# Designing a helical minibinder for ZapA

How can a small protein cover a stretch of greasy side chains while accommodating the polar and charged groups around it? That is the problem posed by this site on the cell division protein ZapA from Prevotellaceae.

Target sequence: MAKGTNRLNIHVGGCEFEVHVPKKKEQIYLMAAEYVDKKIDAYMDAFVRIPLPQKSMQEVLLMAIYDIALGSIETRQSLENNSILDKIKNTY

Starting binder, 67 residues: MSEKEKLKELARELIDLSAEEMELFMEEYERRSDDDDDDDDDDAILMNIANLDIAHKIAESFLNKFF

Folding the sequences together gives this model.
Amino acid sequence: MAKGTNRLNIHVGGCEFEVHVPKKKEQIYLMAAEYVDKKIDAYMDAFVRIPLPQKSMQEVLLMAIYDIALGSIETRQSLENNSILDKIKNTY
Amino acid sequence: MSEKEKLKELARELIDLSAEEMELFMEEYERRSDDDDDDDDDDAILMNIANLDIAHKIAESFLNKFF
């Protein structure tokens, strides 16, 4: 019986990675891989899989990855703002 | 100047950005763990750490395979 970490093979954006994650976090990583893959595919449909593409496949891949990082920055800022509001509410 | 060099610079930027944001998320997760509170924000933090980890690995793979 394996406890602790699992070896997980992730297939995203034409790339394959091996990651070692805690067993409890395996589902989160699978969900993240699906999310990232869907984002990449949406960008490919919008910019590459059209009659007259203006951007290379390589550029569009990096654009999709940048979108993910930007969304994460926005999420972190939102969490910080909510934490401030919760502290105000908890103060008399 | 070249398209290839622009893509290298973008990939390096993404490697740095994803690593920095992962560290910031990990610090936020540690702060929330002290509260001993099991809320939905912890799941969002862990999901974004995973998203950034995957993005980081893709950017590294891109540099290694395509340049």

Every structure and verdict here reflects a computed view of the interface, not a laboratory measurement. The binder meets ZapA with two helices. Each variant is made from, and compared with, the best design so far, called the reference. Residues belong to the binder unless marked as the target's.

1. What is D53Y/A55F predicted to do to affinity? It lowers it sharply, and the binder can no longer be placed reliably. In helix 2, D53 hydrogen-bonds to target Y29, while A55 grazes target I65. Losing the carboxylate or crowding a ring into alanine's space could each be responsible.

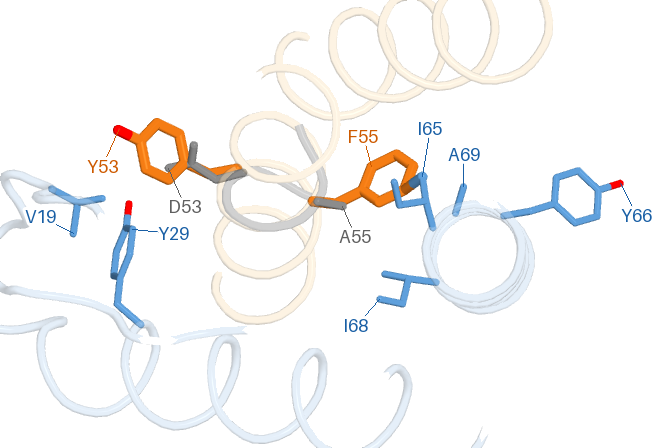
D53Y/A55F near target Y29 and I65, with old side chains gray, new ones orange and target residues blue. Dashes in these pictures mark polar contacts in a single prediction; only those that persist from model to model count as bonds in the text.

2. Does predicted binding rise after L7Y/I58N? No, it falls steeply, leaving the binding mode uncertain. L7 in helix 1 rests against target E59 and L62, and I58 in helix 2 sits among target V12, F17, L61 and I65. Burying a polar amide there is probably costly, though the tyrosine may contribute.

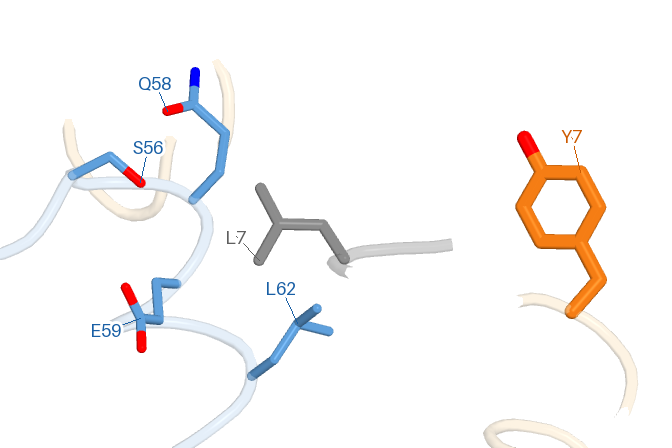
L7Y, overlaid on the earlier design's pose, near target E59 and L62.

3. Is it true that L46Q/F62H is expected to favor binding? False; it strongly disfavors it, and no dependable complex emerges. In helix 2, L46 covers target I28, and F62 lies against target Q58 and L62. Both replacements are more polar, which plausibly suits these surfaces poorly.

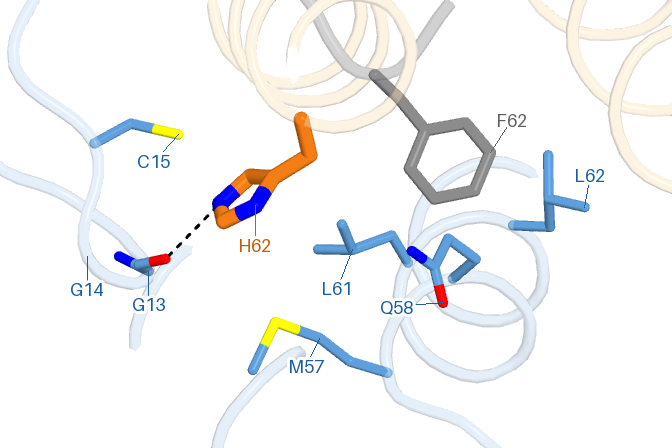
F62H beside target Q58, L61 and L62.

4. How does D41I/F66Y bind compared with the reference? It is predicted to bind more tightly. At the end of helix 2, F66 has no steady partner, whereas Y66 leans on target Q58. I41 only brushes target L79, which D41 lay against, and target F17 gains I54 while losing I58 and S61. The tyrosine contact may help, as may removing a charge from a very acidic stretch. Both mutations are carried forward.

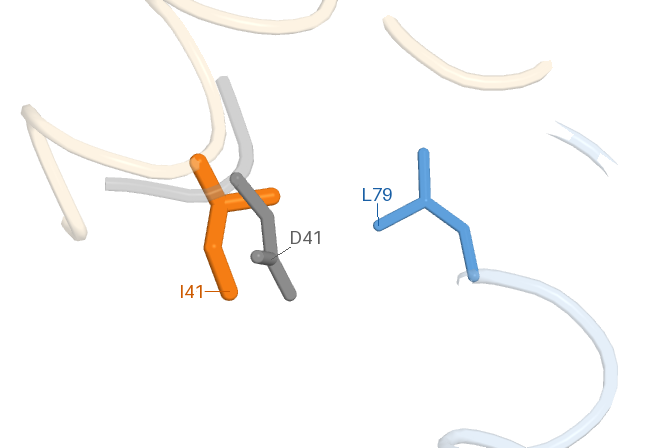
D41I beside target L79.

5. Is L14W/I54Y predicted to be better, worse or a tie? Far worse, with no trustworthy placement. L14 in helix 1 nestles among target L62, I65 and Y66, and I54 in helix 2 among target F17, A32, A33 and V36. Large rings probably overfill one or both spaces.

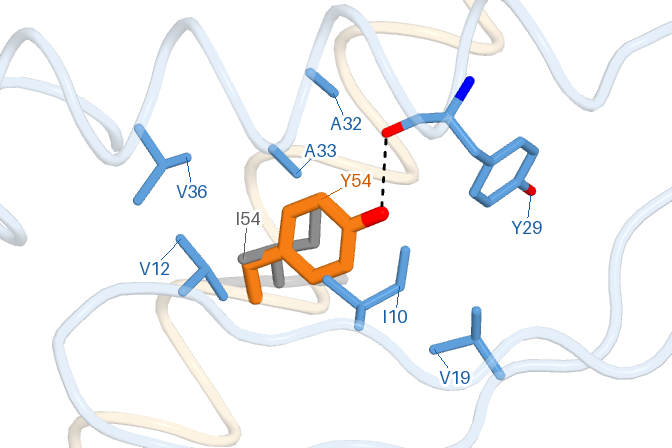
I54Y among target V12, A32, A33 and V36.

6. Does L46K/I58L outperform the reference in predicted binding? No, it underperforms badly. K46 keeps target I28 but loses target K25, perhaps through charge repulsion. L58 stays on target V12, C15 and I65 but trades target L61 for F17. Either the new charge or the altered branching could explain the drop.

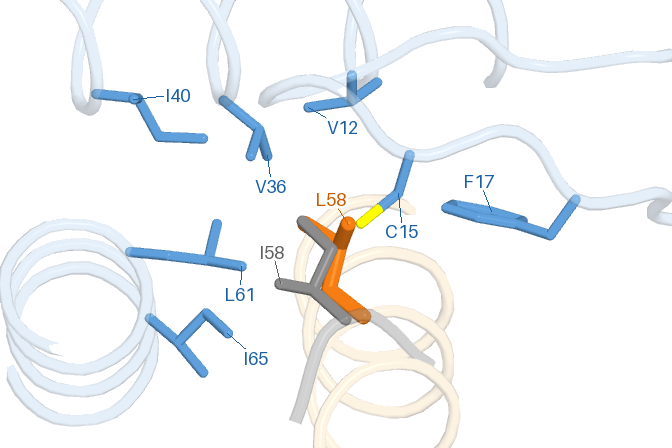
I58L among target V12, F17, L61 and I65.

7. What does I54V/A55F do to computed affinity? It lowers it greatly, and the binder's position becomes unclear. Valine shortens the side chain that reaches target F17, A32, A33 and V36, while phenylalanine adds bulk where A55 already meets target I65. A cavity, a clash or both may result.

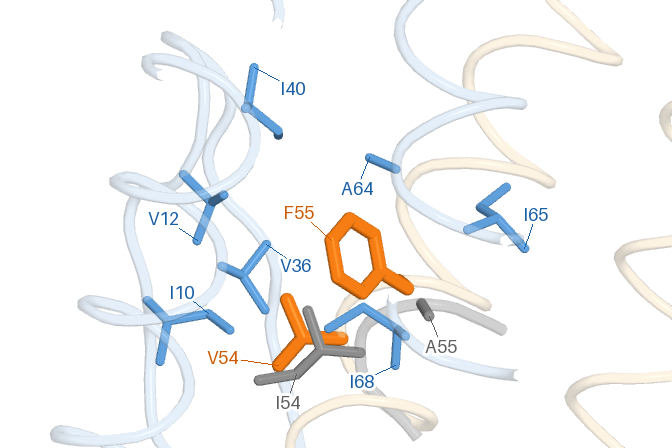
I54V/A55F near target V36, I65 and I68.

8. Is binding expected to rise after L7R/L52P? No, it falls a long way, with no convincing arrangement of the chains. L7 touches target E59 and L62, and L52 touches target A69 and S72. Arginine could in principle pair with the glutamate, but proline lacks a backbone NH and probably disrupts helix 2.

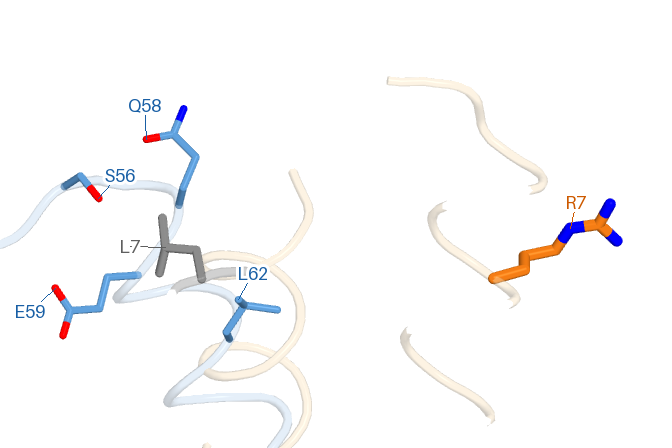
L7R, overlaid on the earlier design's pose, near target E59 and L62.

9. True or false: K6R/L14D would favor modelled binding? False; it heavily disfavors it, and the interface becomes ill-defined. K6 in helix 1 has no lasting contact, so suspicion falls on D14, which brings a charge to where leucine met target L62, I65 and Y66.

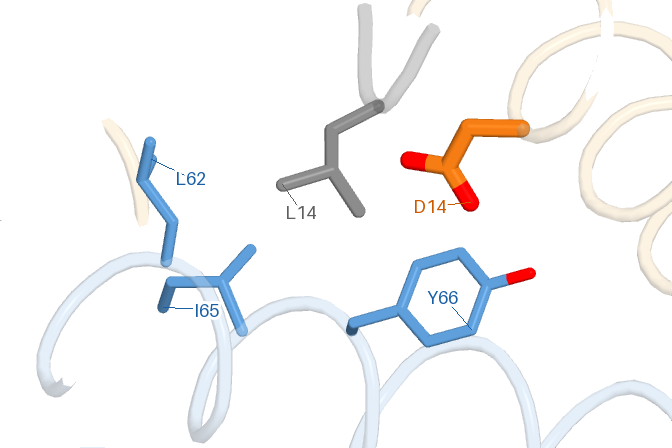
L14D, overlaid on the earlier design's pose, near target L62, I65 and Y66.

10. How does S18F/L24W compare with the reference? It is predicted to bind more tightly. In helix 1, S18 has no steady partner, but F18 reaches target I65 and A69. W24 keeps leucine's contact with target R76 and extends to target L79 and E80. Together, the rings seem to bury enough surface to outweigh losses elsewhere, including N48's hydrogen bond to target S72. Both join the reference.

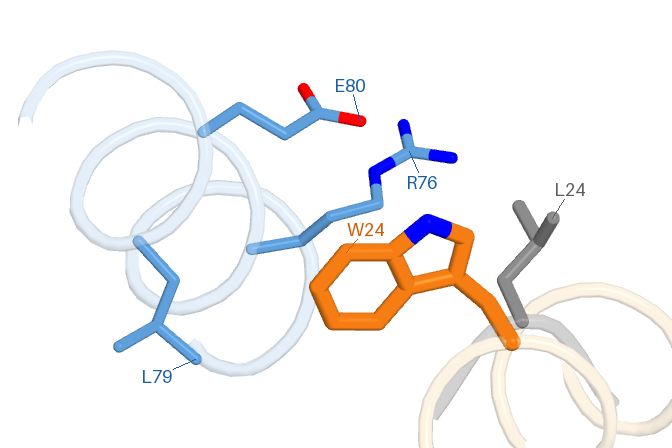
L24W beside target R76, L79 and E80.

11. Which describes the prediction for L7I/N48H: better, worse or tie? Roughly a tie. In helix 2, H48 keeps asparagine's contacts with target S72 and T75 and adds hydrogen bonds to them. I7 retains target E59 but loses target Q58 and L62. The effects may cancel, or both may be small. Neither mutation is kept.

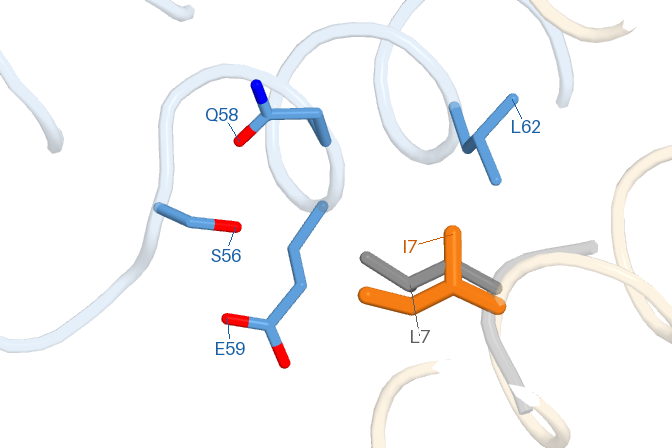
L7I near target Q58, E59 and L62.

12. Is L14Q/L17T expected to outperform the reference at binding? No, it underperforms. Q14 hydrogen-bonds to the backbone of target L62 but loses target I65. A turn along helix 1, L17 covers target A69 and I73, whereas T17 only skims the alanine. The new bond apparently cannot repay the lost nonpolar packing.

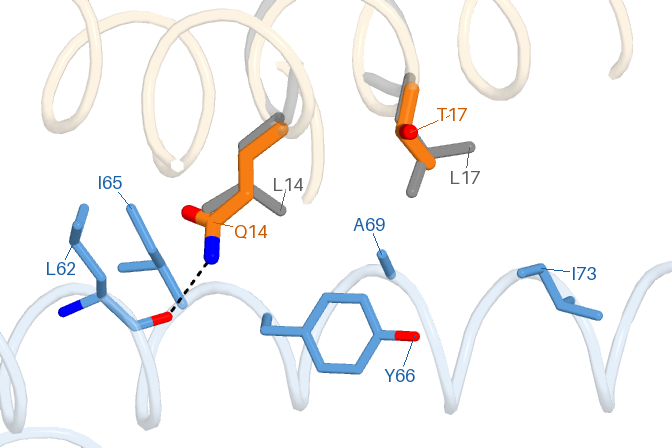
L14Q/L17T along target L62, I65, A69 and I73.

13. What does L10T/L14I do to predicted affinity? It lowers it sharply. In helix 1, T10 still meets target L62, and I14 keeps target L62 and Y66 while losing I65. The contacts hardly explain so large a drop, though both new residues are β-branched and may stabilize a helix less than leucine does.

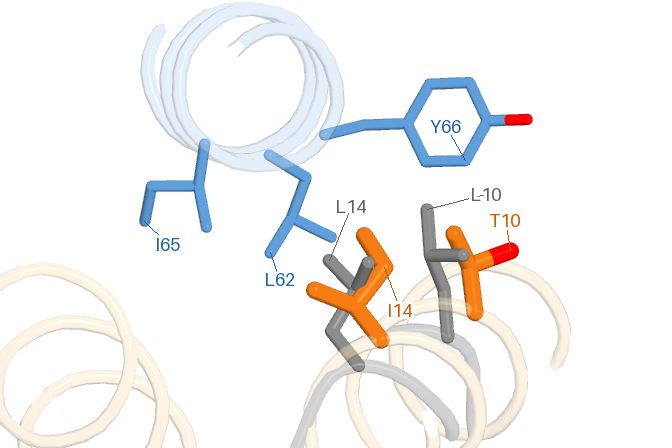
L10T/L14I near target L62, I65 and Y66.

14. Does modelled binding rise after D43L/A50R? No, it falls drastically, and the binder has no reliable placement. In helix 2, D43 has no regular partner, while A50 sits against target Y29. Arginine probably needs more room than that spot offers, although the leucine's effect is not separated out.

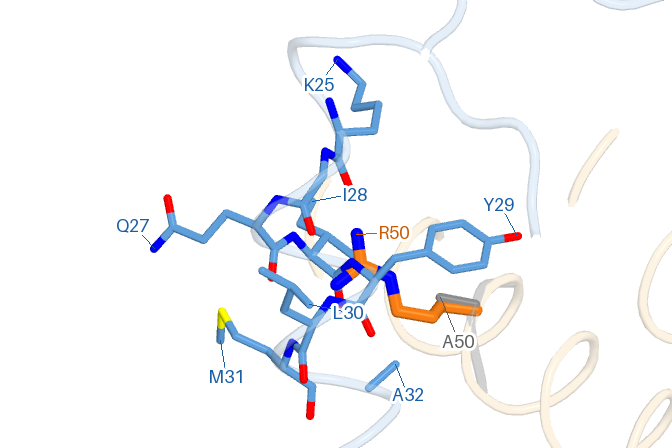
A50R, overlaid on the earlier design's pose, near target I28, Y29 and A32.

15. Is it true that L17V/F18L would favor predicted binding? False; binding is about unaffected. V17 only grazes target A69 and I73, and L18 keeps target A69 but loses I65. This part of helix 1 seems to tolerate smaller hydrophobic residues, so the ring at 18 may be dispensable. The reference stands.

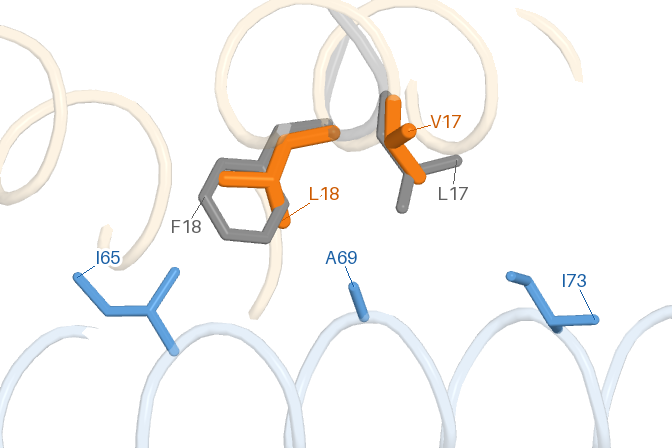
L17V/F18L near target I65, A69 and I73.

16. How does L46I/A55M bind relative to the reference? It is predicted to bind much more weakly. I46 keeps target K25 and I28, and M55 adds target V36 to alanine's partners, target I65 and I68. However, L7, L14 and L17 lose target Q58, L62 and A69, respectively. Methionine may wedge helix 1 away.

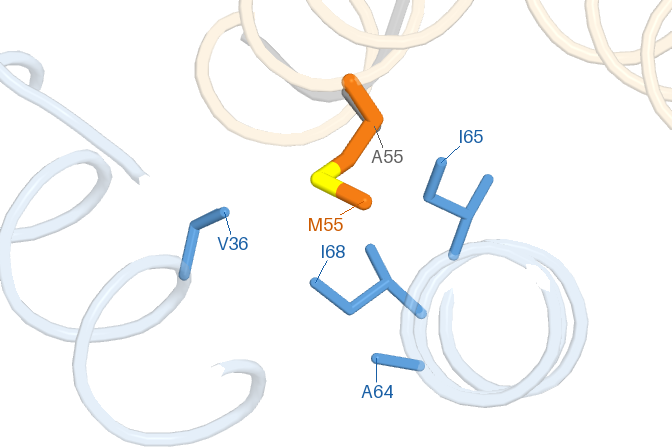
A55M among target V36, I65 and I68.

17. Is A50E/N51D computed to be better, worse or tied? Far worse, with the complex left in doubt. In helix 2, A50 and N51 lie against target Y29 and Y35, respectively. Adjacent carboxylates would probably be costly to strip of water there, and glutamate also adds bulk.

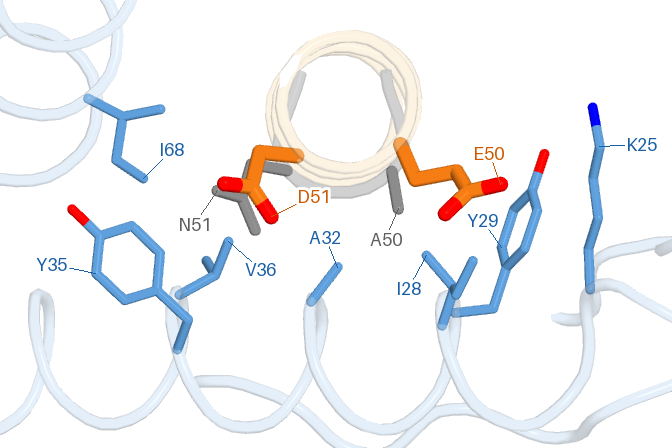
A50E/N51D near target Y29, A32 and Y35.

18. Does L52H/A55I outperform the reference in modelled binding? No, it falls far short. H52 gives up leucine's contact with target S72. I55 additionally reaches target V36, but L7, L10 and L17 lose target Q58, L62 and A69, respectively. The resemblance to variant 16 suggests crowding at 55, though histidine may share the blame.

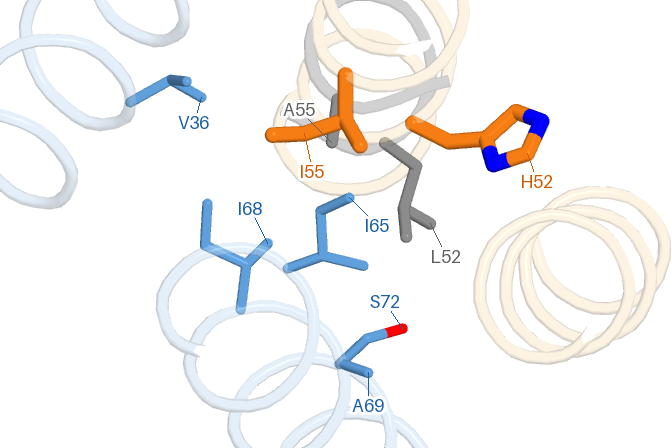
L52H/A55I near target V36, I65, I68 and S72.

The best design carries S18F/L24W/D41I/F66Y. It is predicted to bind far better than the start, with a confidently modelled interface.

Final sequence: MSEKEKLKELARELIDLFAEEMEWFMEEYERRSDDDDDDDIDDAILMNIANLDIAHKIAESFLNKYF

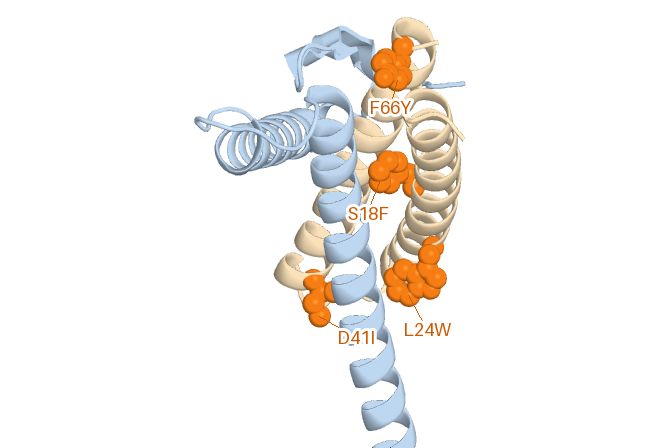
The final complex, with the target pale blue, the binder pale orange and the side chains of S18F/L24W/D41I/F66Y as orange spheres.

What, then, does ZapA want? Because the mutations come in pairs, preferences at single positions are inferences. The predictions favor a closely fitted aliphatic core: L14 against target L62, I65 and Y66, I54 against target A32, A33 and V36, and I58 against target V12, L61 and I65. Nonpolar L46, L52 and F62 surround it, with small alanines at 50 and 55. The best design also retains D53's hydrogen bond to target Y29 and E21's salt bridge to target R76.

Predicted gains come from around this core, with tryptophan at 24 alongside a hydrophobic residue at 18, and tyrosine at 66 alongside isoleucine at 41. The predictions favor extending coverage in this way while avoiding polar or charged groups in the core, bulk at 50 and 55, and proline within a helix. Even exchanges of leucine and isoleucine at 14, 46 and 58 deserve caution, since shape appears to matter along with hydrophobicity.